# Substitutions in a minibinder against a phosphoesterase

The target is a phosphoesterase from Actinomycetota.

Target sequence: MRIGVISDTHVKTEEDLDRLTEIVHCHFKEINIILHSGDMVDLRVLEVLKDVAKTVAVRGNMDFPDTKKVLPEKIVVEVGGCKIGMMHGWGSPVDLPQRVRREFSDVDCIVFGHSHSFYNQVIDNVLLFNPGSAMDRAFTGQNSLGFLDIDESTDKNCGSISGKIVKI

Starting binder sequence: QRIRVRIELPEAVVRDGKSQRLNISLGKGVFADLALIVPSGRTADIEFRASPDSPPVGRLRGEFDAEKRTATFDLNSFEPQ

Backbone model:
């Protein structure tokens, strides 16, 4: 099974929303669920994503007030025998994956954002995955999104979960 | 494929019997406010609404763990009204 992962979209204008639509329709094909790890910032981002797949999202620090009101700070998604924690993250990008790792227990993967830097590494047997920023033009030289691929297990365990970063 | 979500609710929401709003897409543009009814039991409800002021258009019932303040829902079991 394949999960689409996107973050830090920072959509504010109609042009931004049109570009997001192109990105999502180009890259998120035949996926089971979309995860958005925050900083949309316009709630209409969820309208674009929902037309593609089931969508779960968390709030980011820069999300508009109306967007923040309808998003949790943390969520755990259970799919394909795997448990995927998600939160945006906070503060300095230094040691951000380690700080986010400490925010969840009993998970196989943690999806986060905030730094606009993609990240795809294991810490203490948990995959830490940041898809980067799909649309930031000011602070990163590389836009990206991601996928999580799950090989399902029949034994109540996560068989395997692996991440892929796609530069866009 | 079975997709479940587990959501930790703020202590204030649980203590005061309030609802936590969520925006969860089930496809086809369904968004939900989470209405947590906190019985002494093990259940919680999500009510799906077109807007905060409209009647619900459907519900999910999930499990609630009061010690962890977590509500768990199966997104594939949604039955619209």
């Amino acid at each position: 099974m394949r999960i689409g992962v996107i973050s830090d979209t920072h959509v504010k204008t109609e042009e931004d929303l049109d570009r997001l639509t192109e990105i999502v329709h180009c890259h998120f094909k035949e996926i089971n669920i979309i995860l958005h790890s925050g900083d949309m910032v316009d709630l209409r981002v969820l309208e674009v994503l929902k037309d593609v797949a089931k969508t779960v999202a968390v709030r980011g620090n820069m999300d508009f007030p109306d967007t923040k009101k309808v998003l949790p700070e943390k969520i755990v998604v259970e799919v394909g025998g795997c448990k995927i924690g998600m939160m945006h993250g906070w503060g300095s990008p230094v040691d951000l994956p380690q700080r986010v790792r400490r925010e969840f227990s009993d998970v196989d993967c943690i999806v986060f954002g905030h730094s606009h830097s993609f990240y795809n590494q294991v810490i203490d047997n948990v995959l830490l995955f940041n898809p980067g920023s799909a649309m930031d033009r000011a602070f990163t030289g590389q836009n990206s999104l991601g996928f999580l691929d799950i090989d399902e297990s029949t034994d109540k365990n996560c068989g395997s979960i692996s991440g892929k970063i796609v530069k866009i | 494929q079975r997709i479940r979500v587990r959501i930790e609710l703020p202590e204030a929401v649980v203590r005061d019997g309030k609802s936590q709003r969520l925006n969860i897409s089930l496809g086809k543009g369904v968004f939900a406010d989470l209405a947590l009814i906190v019985p002494s039991g093990r259940t919680a409800d999500i009510e799906f609404r077109a807007s905060p002021d409209s009647p619900p258009v459907g519900r999910l019932r999930g499990e609630f763990d009061a010690e962890k303040r977590t509500a768990t829902f199966d997104l594939n079991s949604f039955e619209p009204q």

All structures and effects on binding are computed, and none has been tested experimentally.

## Mutant 1

The starting binder, as the first parent, receives Ile3→Tyr, Leu26→His and Phe31→Tyr, all in loops. Originally, Ile3 packs against target Ile33 and Val79, Leu26 grazes target Lys54, and Phe31 rests on target Lys50.

The set is best viewed as a predicted downgrade to binding, and the parent is retained. The mutant has no reliable bound model. All three substitutions add polarity, and tyrosine may be too bulky at position 3, but their effects cannot be separated.

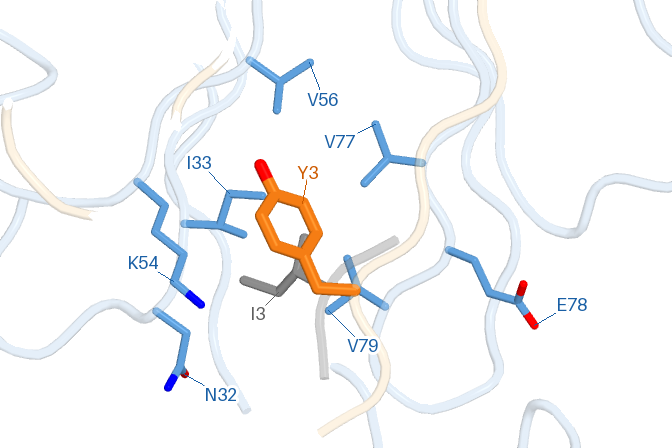
Ile3→Tyr, with the old side chain in gray, the new one in orange, and target residues, including Ile33 and Val79, in blue. In every panel, a dashed line is a polar contact in that particular model; some don't hold up in repeat predictions, and the text doesn't count them.

## Mutant 2

Asn23→Leu in binder strand 2 is paired with Thr43→Tyr in strand 4. Asn23 lies against target Leu46 and Val70 and shares a backbone hydrogen bond with the latter, while Thr43 has no persistent target contact.

Carrying both substitutions, the binder improves in predicted binding and becomes the parent. Leu23 keeps these contacts and also reaches target Leu43; Tyr43 stays off the interface. Binder Leu22 gains target Leu71, and target Lys50 trades packing with binder Ser25 for a salt bridge with binder Asp33. Leucine probably suits the nonpolar patch better than an amide does, although it is not tested alone.

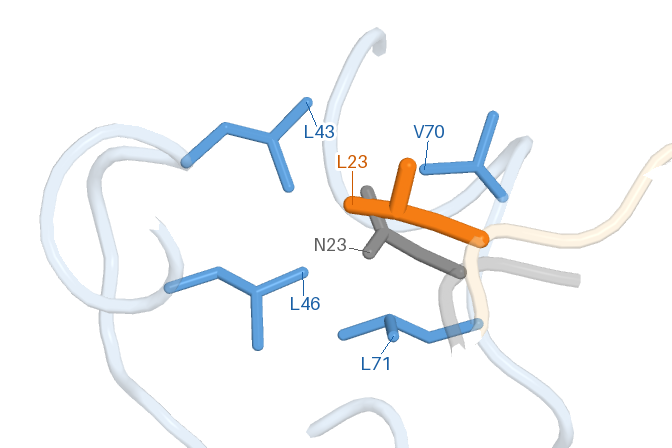
Asn23→Leu beside target Leu43, Leu46, Val70 and Leu71.

## Mutant 3

Ala12→Ser and Val13→Phe alter the binder's helix, and Val38→Ser alters strand 3. None of the original residues consistently touches the target.

The predicted effect on affinity is detrimental, so the parent stands. The new residues also lack steady contacts, yet binder Leu22 loses target Leu71, and binder Asp33 leaves target Lys50 and Glu47. An indirect change in the binder's shape or placement may be responsible.

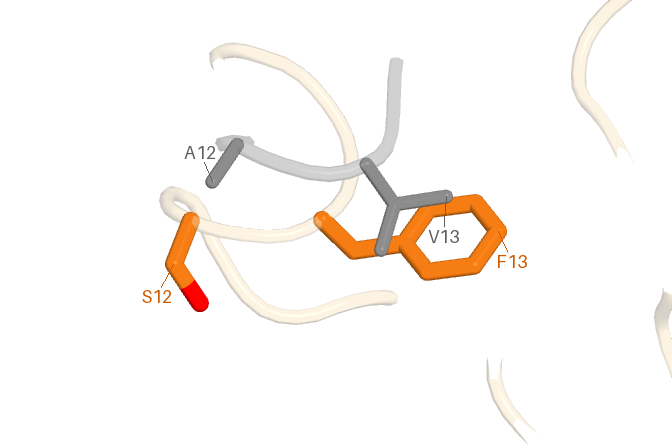
Ala12→Ser and Val13→Phe, with no target residue near enough to draw.

## Mutant 4

This mutant combines the loop substitutions Leu26→Gln, Asp33→Met and Asn76→Ser. Leu26 brushes target Lys54, Asp33 forms a salt bridge with target Lys50 near the like-charged target Glu47, and Asn76 has no stable contact.

Together they amount to a downgrade in modeled binding and are not kept. Gln26 still brushes target Lys54, while Met33 and Ser76 engage nothing consistently. Losing the salt bridge plausibly costs more than is gained by relieving repulsion from target Glu47.

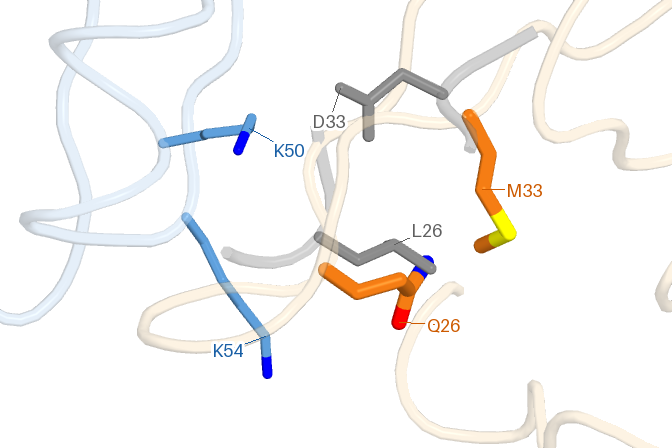
Asp33→Met and Leu26→Gln with target Lys50 and Lys54.

## Mutant 5

Val13→Phe is combined with Arg21→Gln. Helical Val13 is off the interface, whereas Arg21, in strand 2, packs against target Val70.

With this pair, the binder is impaired in predicted binding relative to the parent, which is kept. Gln21 only skims target Lys69 and Val70, and Phe13 finds no partner. The shorter glutamine may give up useful packing, or the bulky phenylalanine may disturb the binder's fold.

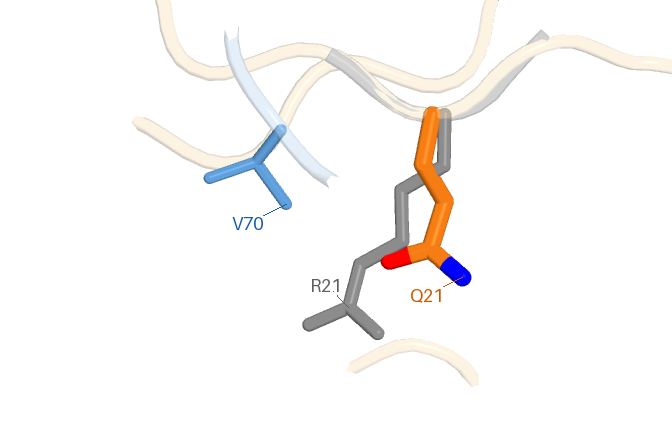
Arg21→Gln next to target Val70.

## Mutant 6

Here Val13→Phe accompanies Gln20→Phe in strand 2. Neither original residue has a lasting target contact.

The expected effect on affinity is unfavorable, and the pair is dropped. Neither ring engages the target, so contacts do not explain the result. Val13→Phe is common to mutants 3, 5 and 6, which casts suspicion on it without isolating it.

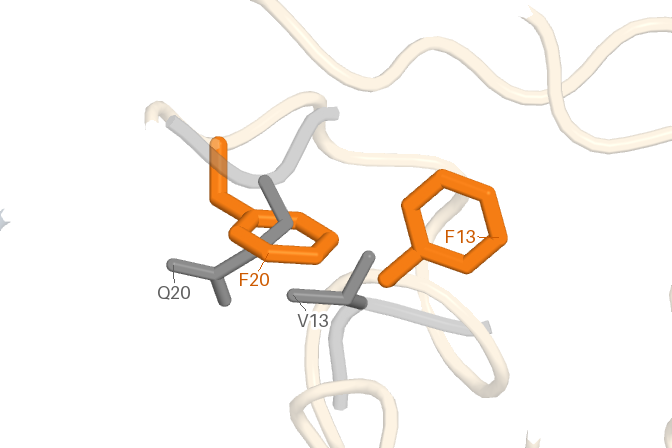
Gln20→Phe and Val13→Phe, with no target residue within drawing range.

## Mutant 7

Asp33→Ala, Leu75→Glu and Asn76→Ser all fall in binder loops. Asp33 pairs with target Lys50 close to target Glu47; the other two have no regular target contact in this parent.

The combination represents a large predicted downgrade to binding and is discarded. No dependable bound arrangement emerges. Alanine cannot form the salt bridge, and a charge in place of Leu75 may also unsettle the binder's own packing.

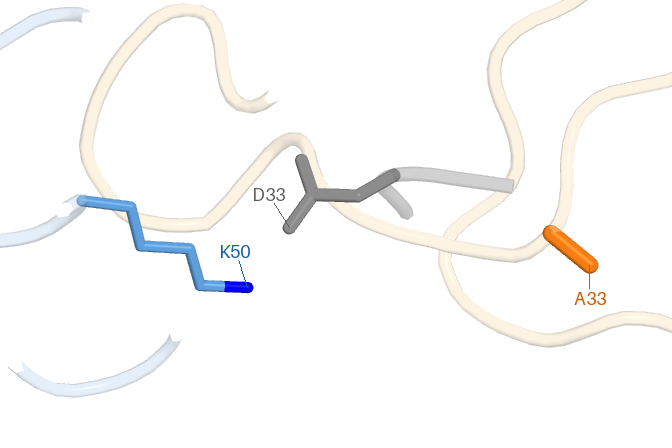
Asp33→Ala near target Lys50, with the mutant laid onto the parent's pose.

## Mutant 8

The substitutions are Gln1→Arg and Leu23→Gln. In this parent, N-terminal Gln1 contacts target Met1 and Asn32 and hydrogen-bonds to target Glu152. Leu23 covers target Leu43, Leu46 and Val70.

Bearing both, the binder is predicted to bind less well than the parent, which remains in place. Arg1 packs against target Met1 and Glu152, forming a salt bridge with the latter. Gln23 keeps its packing and backbone bond with target Val70 but loses both leucines. Binder Phe31 replaces Asp33 beside target Glu47 and Lys50, and that salt bridge disappears. As in mutant 2, the result suggests a nonpolar preference at position 23.

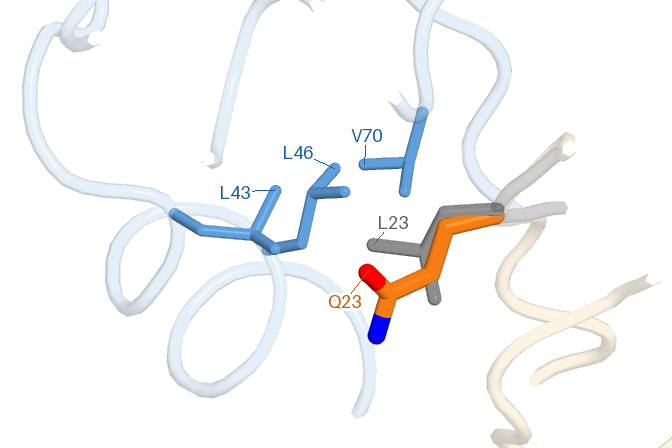
Leu23→Gln facing target Leu43, Leu46 and Val70.

## Mutant 9

Arg21→Gln in strand 2 is joined by Lys28→Pro in a loop and Arg49→Leu in strand 4. Arg21 rests on target Val70, Lys28 shares a backbone hydrogen bond with target Lys50, and Arg49 is off the interface.

The computed effect on affinity is beneficial, and this mutant becomes the parent. Pro28 lies against target Asp51, Val52 and Ala53. Nearby, binder Ser25 regains target Lys50, and binder Leu26 adds a backbone hydrogen bond to target Lys54. Gln21 only skims target Lys69 and Val70, and Leu49 makes no steady contact. Proline may stiffen the loop in a shape that fits the end of the target helix, although credit cannot be assigned to it alone.

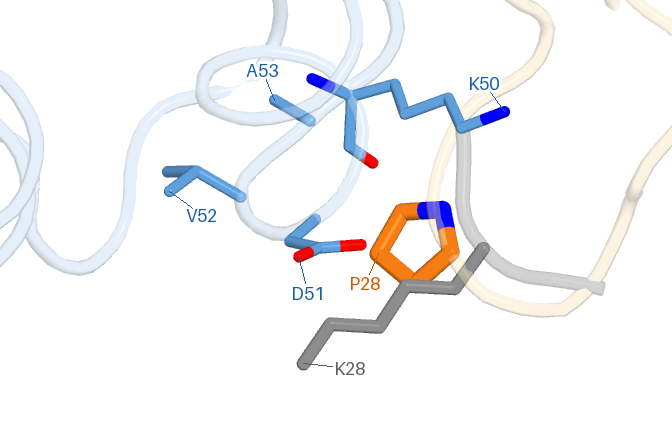
Lys28→Pro with target Lys50, Asp51, Val52 and Ala53.

## Mutant 10

Gln1→Trp and Asp33→Glu enlarge two loop residues. Gln1 now touches target Met1 and hydrogen-bonds to target Asn32, while Asp33 bridges to target Lys50 near Glu47.

The pair reads as a large downgrade to predicted binding and is not adopted. Trp1 contacts target Met1, Val79, Ile150 and Ser153, binder Arg2 gains a backbone bond with target Gly80, and Glu33 preserves the charge interactions. Apart from the lost bond to target Asn32, the contacts offer little explanation.

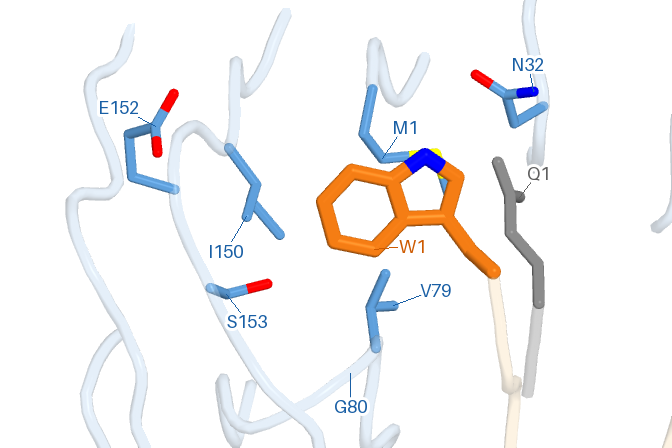
Gln1→Trp among target residues including Met1, Asn32, Val79, Ile150 and Ser153.

## Mutant 11

This mutant carries Val5→Arg in strand 1 and Pro28→Leu and Asp53→Thr in loops. Val5 sits on target Ile75, Pro28 meets target Asp51, Val52 and Ala53, and Asp53 has no persistent contact.

So altered, the binder is greatly impaired in predicted binding, and the parent is retained. The mutant cannot be placed reliably on the target. Arginine brings a long, charged side chain to a nonpolar contact, and leucine removes the loop's proline constraint; either could account for the loss.

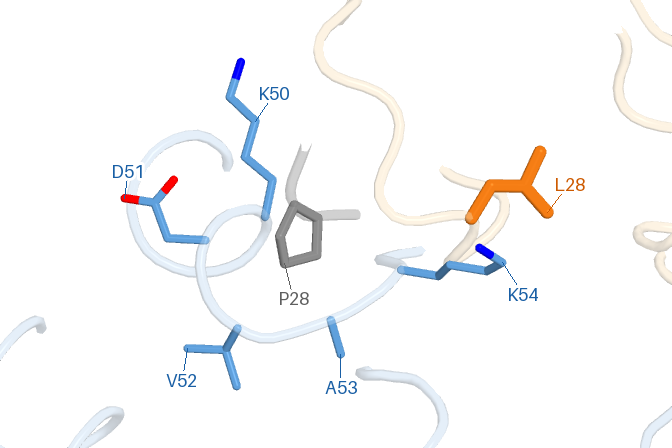
Pro28→Leu beside target Lys50 through Lys54, with the mutant laid onto the parent's pose.

## Mutant 12

Ser25→Tyr and Asp33→Gln change two loop neighbors of target Lys50. Ser25 packs against that lysine and target Thr55, bonding to the threonine backbone, and Asp33 supplies the salt bridge.

The modeled effect on affinity is strongly detrimental, leaving the parent unchanged. Tyr25 keeps the serine's contacts, reaches target Leu46 and hydrogen-bonds to target Glu47, but Gln33 disengages. Binder Leu23 loses target Leu46, Leu26 loses its bond to target Lys54, and Pro28 loses target Ala53. The ring appears to displace its neighbors, perhaps compounding the missing salt bridge.

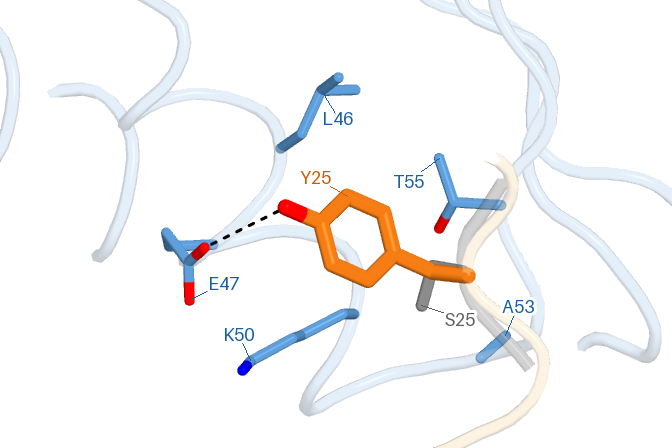
Ser25→Tyr with target Leu46, Glu47, Lys50, Ala53 and Thr55.

## Mutant 13

Leu22→Gln in strand 2 comes with Gly27→Glu and Asn76→Asp in loops. Leu22 lies on target Pro72. Gly27 lightly touches target Lys50, Ala53 and Lys54, and Asn76 grazes the last of these.

The trio constitutes a severe predicted downgrade to binding and is set aside. No trustworthy complex is obtained. Glutamine may match the proline ring poorly, and the loop may need glycine's small size or backbone freedom.

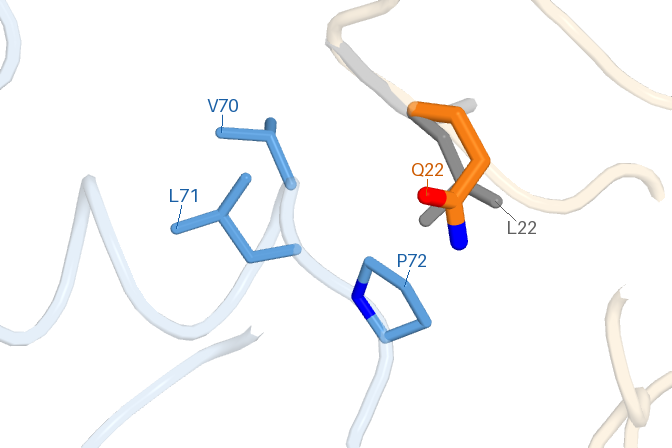
Leu22→Gln alongside target Val70, Leu71 and Pro72.

## Mutant 14

Ser25→Asn is combined with Leu34→Glu in strand 3 and Val57→Leu in strand 5. Only Ser25 steadily contacts the target, at Lys50 and Thr55.

Carrying these substitutions, the binder is weaker in computed binding than the parent, which stands. Asn25 retains the serine's contacts and adds a hydrogen bond to the backbone of target Leu46, while Glu34 and Leu57 stay off the interface. The contacts do not explain the decline; a charge at position 34 may destabilize the binder.

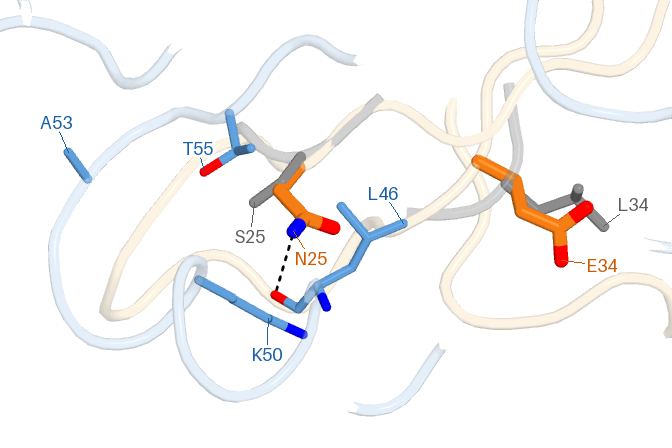
Ser25→Asn and Leu34→Glu with target Leu46, Lys50, Ala53 and Thr55.

## Mutant 15

Ile3→Val and Pro28→Leu affect separate binder loops. Ile3 spans target Ile33 and Val79, and Pro28 fits against target Asp51, Val52 and Ala53.

The effect on affinity is predicted to be highly unfavorable, and neither substitution is kept. Val3 retains target Ile33 but loses target Val79, and Leu28 merely brushes target Lys50, Asp51 and Val52. Reduced packing at either site could be the cause, and the result agrees with mutant 11 in pointing to a role for proline.

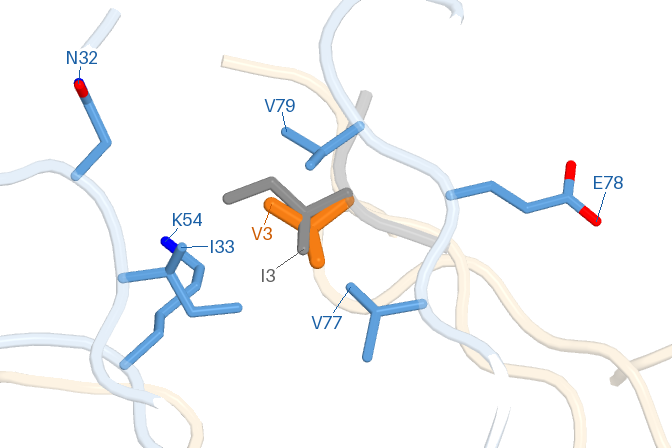
Ile3→Val among target residues including Ile33, Val77 and Val79.

## Mutant 16

Gln1→Met, Ile24→Leu and Leu75→Val are all loop substitutions. Gln1 contacts target Met1 and hydrogen-bonds to target Asn32, Ile24 grazes target Thr55 and Val56, and Leu75 now packs against target Lys54.

These changes count as a large downgrade to expected binding, so the parent is kept. The new methionine only brushes target Met1 and lacks the hydrogen bond, Leu24 retains the marginal contacts, and Val75 disengages. Binder Arg4 gains packing with target Glu78, which apparently does not offset the losses at positions 1 and 75.

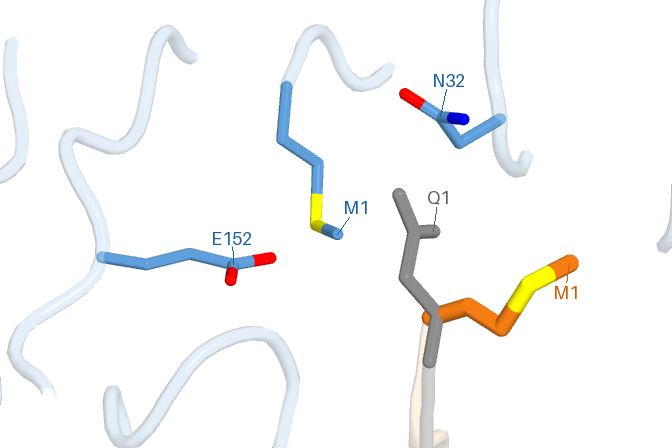
Binder Gln1→Met beside target Met1, Asn32 and Glu152.

## Mutant 17

Arg4→Ile in strand 1 is paired with Ile24→Thr in a loop. Arg4 holds target Glu78 through both a backbone hydrogen bond and a salt bridge, while Ile24 lightly touches target Thr55 and Val56.

With both substitutions, the binder falls far below the parent in predicted binding and is not carried forward. Its position on the target is unresolved. Isoleucine cannot pair with the glutamate's charge, a plausible cause, though the more polar Thr24 may also contribute.

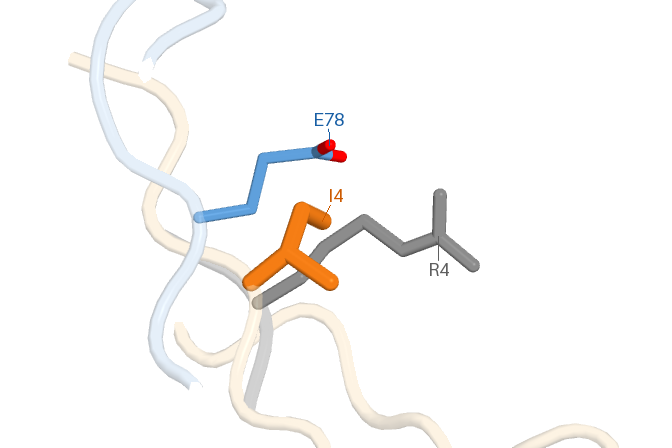
Arg4→Ile opposite target Glu78.

## Final design and target preferences

The best design is mutant 9, which is predicted to bind far better than the start and has a confidently modeled interface. It carries Asn23→Leu and Thr43→Tyr from mutant 2, together with Arg21→Gln, Lys28→Pro and Arg49→Leu.

Final binder sequence: QRIRVRIELPEAVVRDGKSQQLLISLGPGVFADLALIVPSGRYADIEFLASPDSPPVGRLRGEFDAEKRTATFDLNSFEPQ

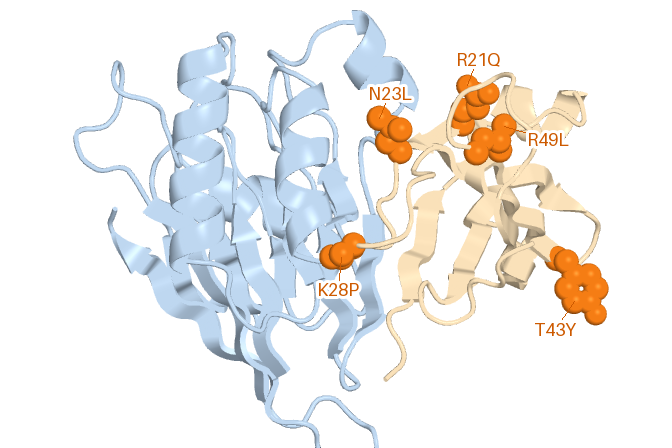
The final complex, with the target in pale blue, the binder in pale orange, and side chains that differ from the start as orange spheres.

Because every mutant combines substitutions, preferences at single positions are inferences. The predictions favor a binder strand that pairs with the target backbone at Val76 and Glu78. Along this segment, nonpolar Ile3 covers target Ile33 and Val79, Val5 and Ile7 cover target Ile75, and Arg4 and Arg6 complement the charge of target Glu78.

In the second contact region, the models favor binder Leu22 on target Pro72 and Leu23 on the nonpolar patch of target Leu43, Leu46 and Val70. The following binder loop does best with a small Ser25, Gly27 and a rigid Pro28, and with backbone bonds to target Lys54 and Thr55. Acidic Asp33 at target Lys50, polar Gln1 at target Asn32 and Leu75 on target Lys54 complete the interface.

The predictions disfavor polar or charged replacements at the nonpolar contacts, loss of the salt bridges or the proline, and bulky rings at binder positions 1, 13 and 25. Added contacts alone do not ensure better predicted binding, and substitutions away from the interface cannot be assumed harmless.